# Designing a minibinder against a nuclear transport factor 2 family protein

The target was a nuclear transport factor 2 family protein from Rhodobacterales.

Target sequence: MLAADILQKFVDEMGEAVMRERFDDYRAGVRLPLDILTSVASLTVSTVEDLRGGFDDFTEMLRNRSVTDMIRVVMDAGFESPDCVVGIYETNLLSGDQHVVPPFYSKMWLCRSGDAWQATKIHNTTQDHRWPMLLSRVNPVQWPPKELIQ

Starting binder: DRDEERERLRGLSAEELIALYVFFSELLLGYLRRVVERFIKLVEETGGNPSREEIEDFREEFLKVLDAYINLNEFYLEIIAEQIERERREQ

A model of the two together, with the target as the first chain:
């Protein structure tokens, strides 16, 4: 099974959980603590309550923008080890057939847990290297809180 | 790298840059709000008497998120302003 297929299936399932506002499905795909990093910040989500807060904020933002579809496209992926997939994917947020924001890119690490995969780290790359915070990523350069990296 | 980031963002229109900036700002400010709400809950649970360590943990997390927001503003708003001016000159 190709790493890209694993990542594509994962992000499709997580996207469906978000669009259906099914937190339990979303939570099942996350291994806490979840590291979220950007080029300017690093955050660690350590509790289910914090994960739920970020999930609720994100789903509210999608509703406020009338997003009807969240489409992820894996750009590249590979195995760092037999139990770790890392890859880059594009996120498209659509209201009907119109993007509500330009597509943005994320790097994600998945770790195997039995027959399932869970996200352990998300590195939001640009358009790119900016975040979102709770889904943010690596390489804090200026004022990154060091505790948020871990 | 930062220069590559800047170049990719400059490939977007001012309207697109503003949309991304607003979207990510909302997420970051939502996180900051939750940090504050978590601390308020802690104050309530401790009867108005959180420990020194709990107060310092809040201060540290709050300032880290605030600094991330300031960094977002410094980077995005400069690029947005440059792009707005470029588009006006080309009109």
């Amino acid at each position: 099974m190709l790493a890209a297929d694993i990542l594509q299936k994962f992000v499709d399932e997580m996207g469906e959980a978000v669009m259906r506002e099914r937190f339990d499905d979303y939570r099942a795909g996350v291994r806490l603590p979840l590291d979220i990093l950007t080029s300017v910040a690093s955050l660690t989500v350590s509790t289910v309550e914090d994960l739920r807060g970020g999930f609720d904020d994100f789903t509210e933002m999608l509703r406020n923008r009338s997003v009807t579809d969240m489409i992820r496209v894996v750009m590249d992926a590979g195995f760092e080890s037999p139990d770790c997939v890392v890859g880059i994917y594009e996120t498209n947020l659509l209201s009907g057939d119109q993007h509500v924001v330009p597509p943005f890119y994320s790097k994600m690490w998945l770790c195997r847990s039995g027959d399932a995969w869970q996200a352990t780290k998300i590195h939001n790359t640009t358009q790119d290297h900016r975040w979102p915070m709770l889904l943010s990523r690596v390489n804090p350069v200026q004022w990154p809180p060091k505790e948020l990296i871990q | 790298d930062r220069d590559e980031e800047r170049e990719r963002l400059r490939g977007l229109s001012a309207e697109e840059l503003i949309a991304l900036y607003v979207f990510f700002s909302e997420l970051l400010l939502g996180y900051l709000r939750r940090v504050v709400e978590r601390f308020i809950k802690l104050v309530e649970e401790t009867g108005g008497n959180p420990s020194r360590e709990e107060i310092e943990d809040f201060r540290e997390e709050f300032l880290k998120v605030l600094d991330a927001y300031i960094n977002l503003n410094e980077f995005y708003l400069e690029i947005i302003a440059e792009q707005i001016e470029r588009e006006r000159r080309e009109q």

All structures and binding changes described here were predicted by computer, not measured in the lab.

## Helices 1 and 2 of the binder

The first mutant, E5R, was predicted to engage the target about as well as the starting design, which remained the template for further substitutions. The binder's Glu5 had hydrogen-bonded to target Ser39 while lying near the negatively charged Asp128. Arg5 made no lasting contact, and the binder shifted. Losing a bond and relieving a repulsion may have cancelled out.

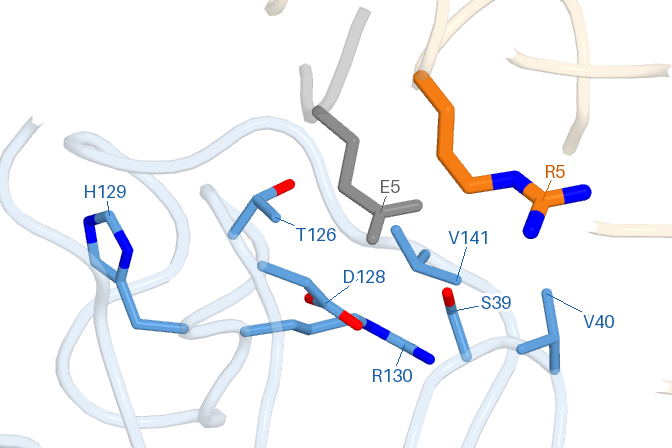
E5R near target Ser39 and Asp128, with the old side chain in gray, the new one in orange and target residues in blue. These views use one predicted model apiece and draw its polar contacts as dashes; the description keeps to bonds found in a majority of the models.

Next came L27F, which tended to leave modelled binding alone and was not kept. In helix 2, Leu27 had rested against target Met61. The larger phenylalanine also reached Gly54 as the binder repositioned, but the extra contact brought no evident benefit.

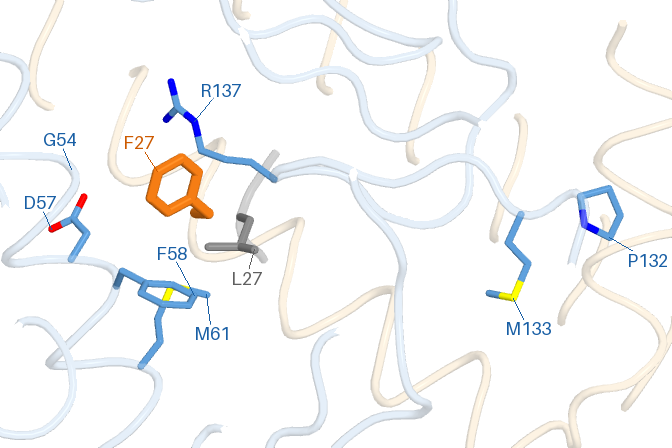
L27F beside target Gly54, Phe58 and Met61.

For R8Y, G11K and L12Y together, the predicted effect was favorable, and this mutant became the template. Arg8 had lacked a stable partner, whereas Tyr8 lay against target Thr126, Gln127 and Asp128, hydrogen-bonding to the last. Lys11 only grazed Asp128, and Tyr12 kept leucine's contact with Pro102. The binder shifted, bringing its Glu5 against Gln127. Tyrosine's ring and hydroxyl plausibly suited this polar loop, though no substitution was tested alone.

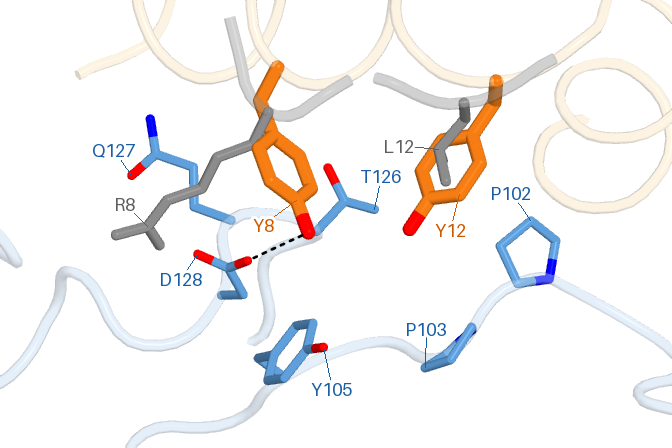
R8Y and L12Y near target Pro102, Thr126, Gln127 and Asp128.

## Around the target's Val101 and Pro102

Between the template and the A19V, L20E, K64R mutant, the template was the better predicted binder by far. Ala19 had skimmed target Val100 and Val101, Leu20 had packed against Val101 and Pro102, and Lys64 had bonded to the Ser42 backbone. The mutant could not be placed reliably on the target. Putting charged Glu20 against a nonpolar patch was one possible cause.

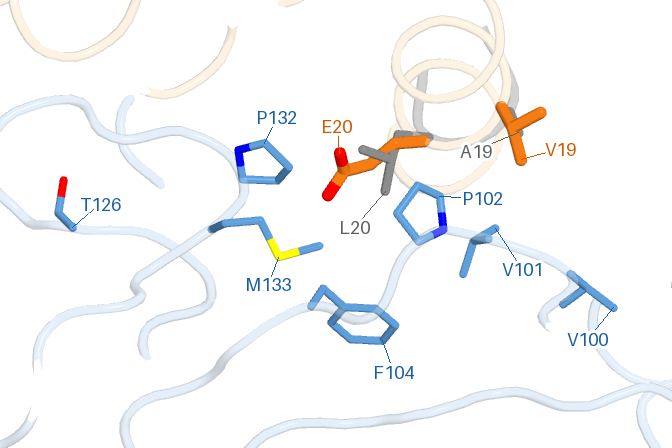
L20E and A19V near target Val100, Val101 and Pro102.

With E5H and F23Y, predicted engagement faded sharply. In this template, Glu5 hydrogen-bonded to target Ser39, Thr125 and Thr126, while His5 merely rested against Ser39. Tyr23 kept all of Phe23's neighbors on the target: Phe58, Met61, Arg65, Leu93, Val101 and Phe104. Its hydroxyl may have been costly to bury in that mostly hydrophobic pocket, but the lost bonds could also explain the drop.

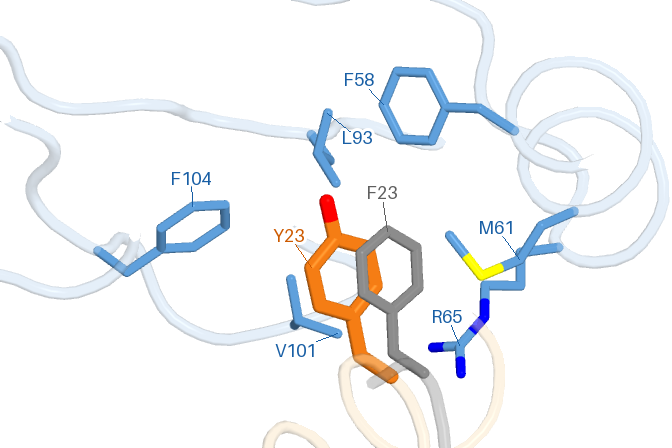
F23Y among target Phe58, Met61, Arg65, Leu93, Val101 and Phe104.

## The target's Thr125–Arg130 stretch

E4D tended to leave computed binding unchanged, so the template stood. Glu4 had only brushed target Gln127, and the shorter Asp4 brushed Gln127 and Arg130. The substitution preserved the charge at an apparently peripheral position.

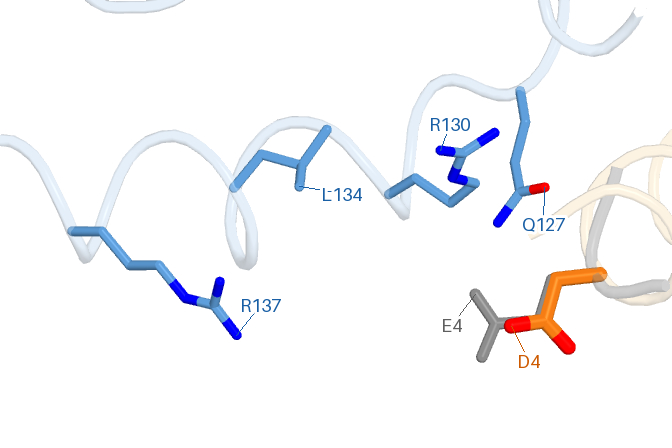
E4D near target Gln127 and Arg130.

The predicted effect of E5N, R38N and A68L was unfavorable. Asn5 replaced glutamate's hydrogen bonds with glancing contacts, and neutral Asn38 gave up arginine's salt bridge to target Asp50. Leu68 kept alanine's contact with Ala41 and added Leu43, but the binder moved and its Tyr31 lost a bond to the Thr44 backbone. The added packing apparently could not repay the polar losses.

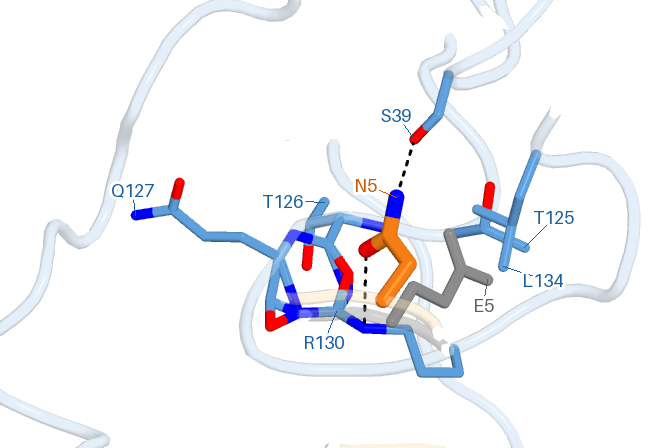
E5N near target Ser39, Thr125, Thr126 and Gln127.

## The target's Leu43 strand and neighboring pocket

Of the template and the L27P, Y31R mutant, the mutant was predicted to bind better, and it became the new template. Pro27 still contacted target Met61. Arg31 kept tyrosine's hydrogen bond to the Thr44 backbone but left Leu43, which the binder's Lys64 now packed against. Tyr12 gained a bond to the target's Thr126 backbone, while binder Arg33 lost its salt bridge to Asp57. Proline usually disturbs helices and may have adjusted the fit, but neither substitution could be credited separately.

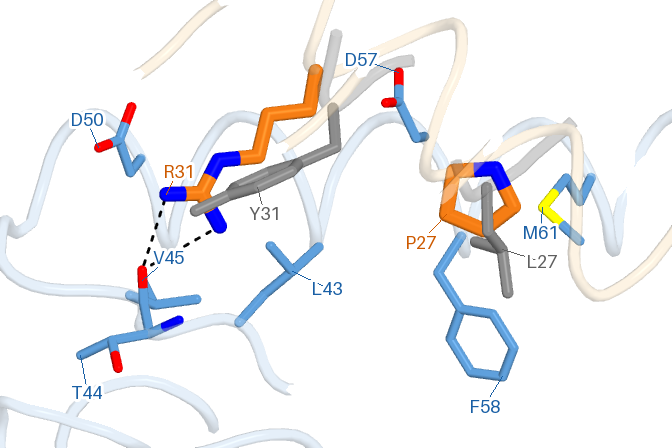
Y31R and L27P near target Leu43, Thr44, Asp50 and Met61.

The L9V, E16D, F23Y mutant's modelled engagement fell steeply. The shorter Val9 and Asp16 still touched target Thr126 and Pro102, respectively, and Tyr23 occupied the same pocket as Phe23. With those contacts preserved and Glu5 unchanged, suspicion again fell on the buried hydroxyl, although the shortened side chains may have contributed.

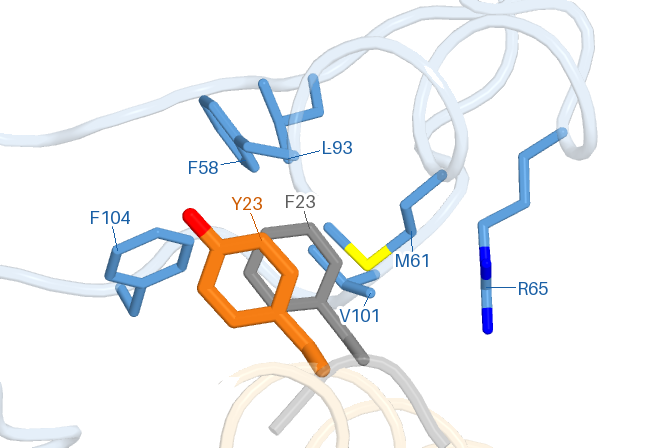
F23Y surrounded by target Phe58, Met61, Leu93, Val101 and Phe104.

Combining E5D, Y12K and R31H tended to worsen predicted binding greatly. Asp5 still bonded to target Ser39 and Thr125 but no longer to the Thr126 backbone. Lys12 lost tyrosine's bond to that backbone too, and scarcely reached Pro102. His31 traded the Thr44 backbone bond for packing against Leu43 and Asp50. Backbone hydrogen bonds depend on precise reach and direction, which these replacements seemed to lack.

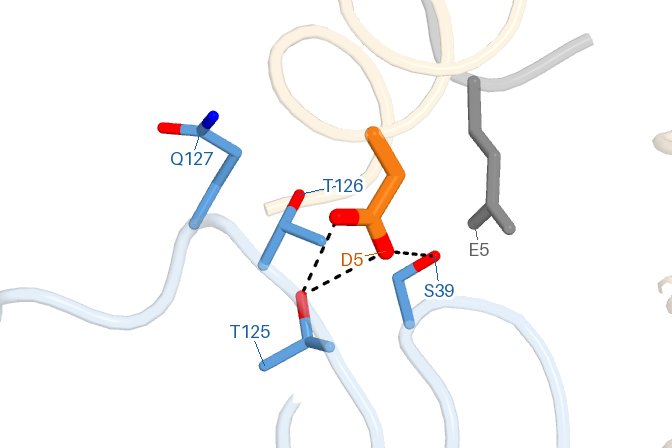
E5D near target Ser39, Thr125 and Thr126.

For V65M, in helix 3, the computed effect was unfavorable. Val65 had made only slight contact with target Leu43, and the longer methionine packed against it. However, binder Lys64 lost Leu43 and binder Phe75 lost Ser39, suggesting that the added bulk displaced useful contacts.

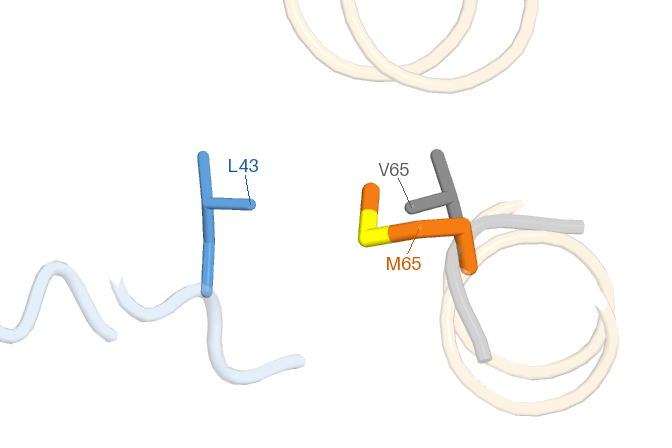
V65M beside target Leu43.

## Around the target's Ser39 and Thr44

Set against the E5D, R31F mutant, the template was much the better predicted binder. Asp5 held on to target Ser39 alone. Phe31 packed against Leu43 and Asp50 but had no side-chain donor for the Thr44 backbone. The binder's Tyr8 and Tyr12 also lost their hydrogen bonds, so both polar anchoring sites appeared to loosen.

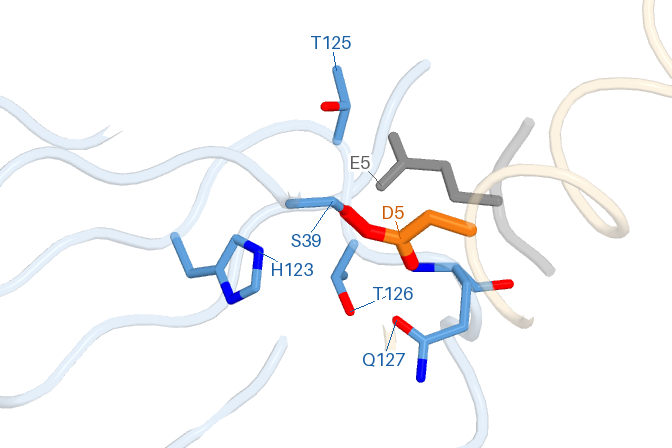
E5D beside target Ser39, Thr125, Thr126 and Gln127.

With E5G, R31E and R38W, expected engagement dropped severely, and no dependable bound arrangement emerged. Chemically, glycine removed the side chain that had bonded to target Ser39, Thr125 and Thr126. Glutamate replaced the donor to Thr44 with a negative charge near Asp50, and tryptophan could not reproduce Arg38's salt bridge to that aspartate. Any of these could have mattered.

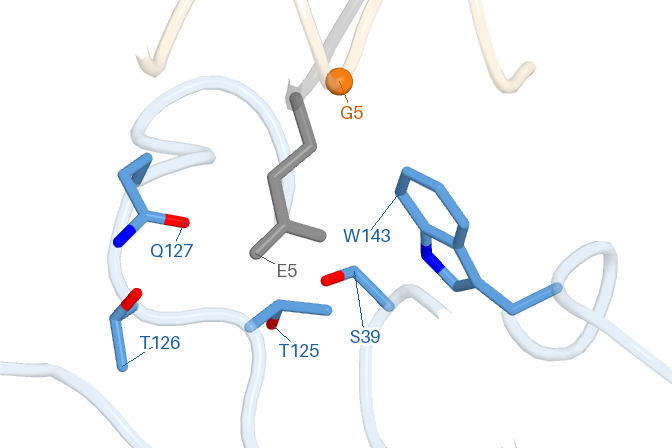
E5G near target Ser39, Thr125 and Thr126.

## The target's Arg65 and Thr126 regions

Pairing E5S with F23Y tended to weaken modelled binding substantially. The short Ser5 bonded to target Ser39 and Gln127 but missed Thr125 and Thr126, and the binder's Tyr12 and Leu20 also came away from Thr126. Tyr23 again kept phenylalanine's contacts. Every mutant containing F23Y had fared much worse, though each carried other substitutions.

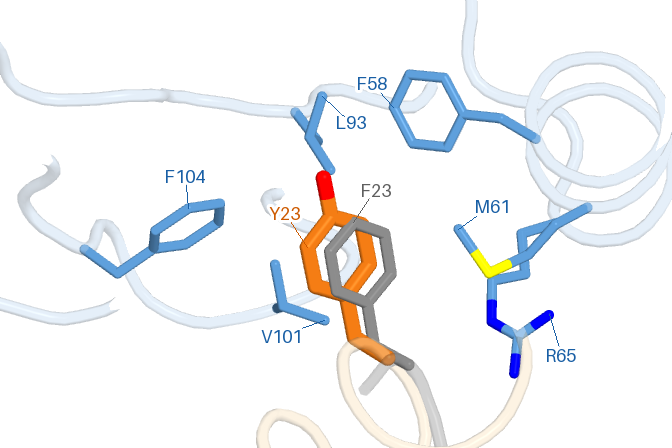
F23Y facing target Phe58, Met61, Leu93 and Phe104.

V22T had a favorable predicted effect and was carried into the template. Both valine and the similarly shaped, more polar threonine made only marginal contact with target Arg65, so local contacts did not explain the gain. Elsewhere, binder Phe23 regained its packing against Arg65, and binder Arg2 settled against Ser39.

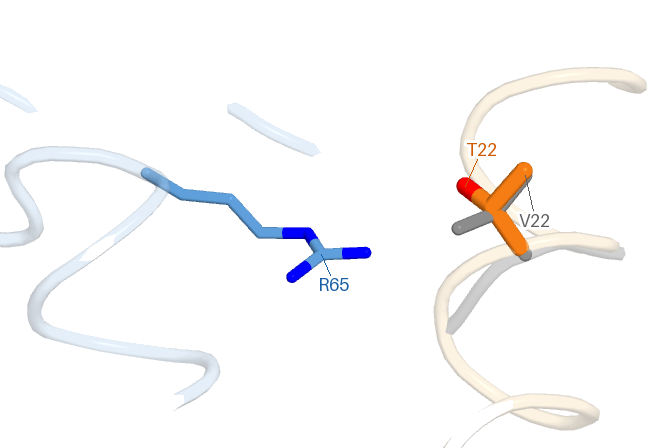
V22T beside target Arg65.

Of the template and the Y8R, P27L, R31Y mutant, which restored starting residues, the template was predicted to bind far better. Arg8 touched target Gln127 but lost Thr126. Leu27 still met Met61, and Tyr31 kept the Thr44 bond while regaining Leu43. The binder shifted, and its Glu5 lost the bonds to Ser39 and Thr125, suggesting that the reverted residues had together helped position it.

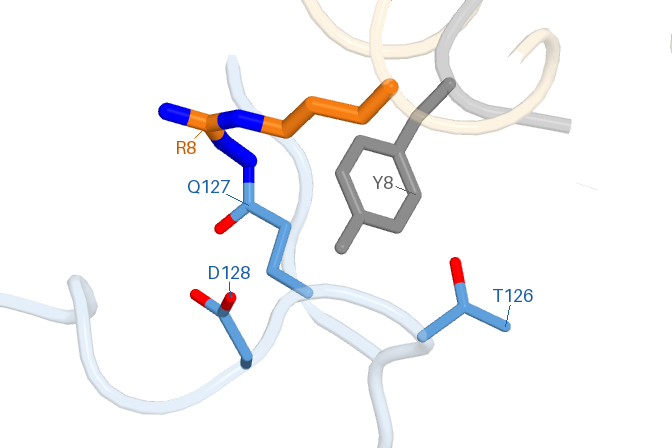
Y8R near target Thr126, Gln127 and Asp128.

With L20V, predicted engagement declined steeply. Val20 touched target Pro102 and Thr126 just as leucine had, but binder Tyr12 lost its Thr126 backbone bond, Ala19 left Val101, and Phe75 left Ser39. Valine is shorter and less suited to helices, so it may have supported the surrounding contacts poorly.

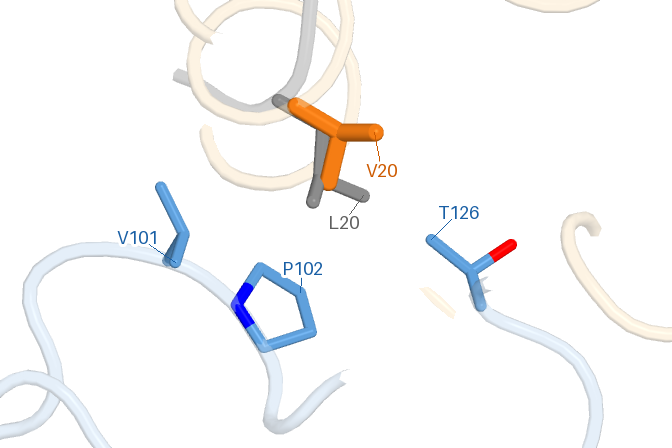
L20V near target Val101, Pro102 and Thr126.

## What this target wants from a binder

The best design was the template established by V22T, carrying R8Y, G11K, L12Y, V22T, L27P and Y31R. Its interface was confidently modelled, and it was predicted to bind far better than the starting design.

Final binder: DRDEEREYLRKYSAEELIALYTFFSEPLLGRLRRVVERFIKLVEETGGNPSREEIEDFREEFLKVLDAYINLNEFYLEIIAEQIERERREQ

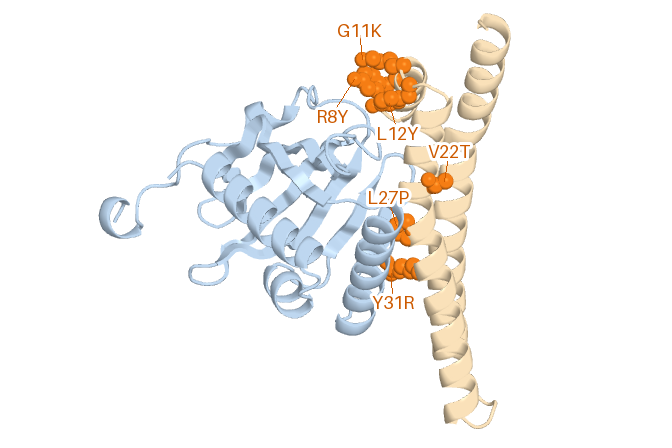
The final complex, with the target in pale blue, the binder in pale orange and side chains changed from the start as orange spheres.

The predictions favored a hydrophobic center, with binder Phe23 in the pocket around target Phe58, Met61 and Phe104, and binder Leu20 against Pro102 and Thr126. Beside it, they favored tyrosines at binder positions 8 and 12, and Glu5 bonding to target Ser39, Thr125 and Thr126. Glu5 was replaceable in the starting design, but every later mutant that changed it fared worse.

Elsewhere, the favored binder paired Pro27 with Arg31, which donated a hydrogen bond to the target's Thr44 backbone, and placed Thr22 near target Arg65. It also retained salt bridges from Glu26, Arg34 and Arg38 to target Arg65, Asp57 and Asp50, respectively, though none was tested in isolation.

Single substitutions argued against valine at binder position 20 and methionine at 65. Combined mutants suggested, less directly, avoiding a hydroxyl at 23, a charge at 20, a shorter side chain at 5, and any exchange of the polar bonds at 31 and 38 for packing alone.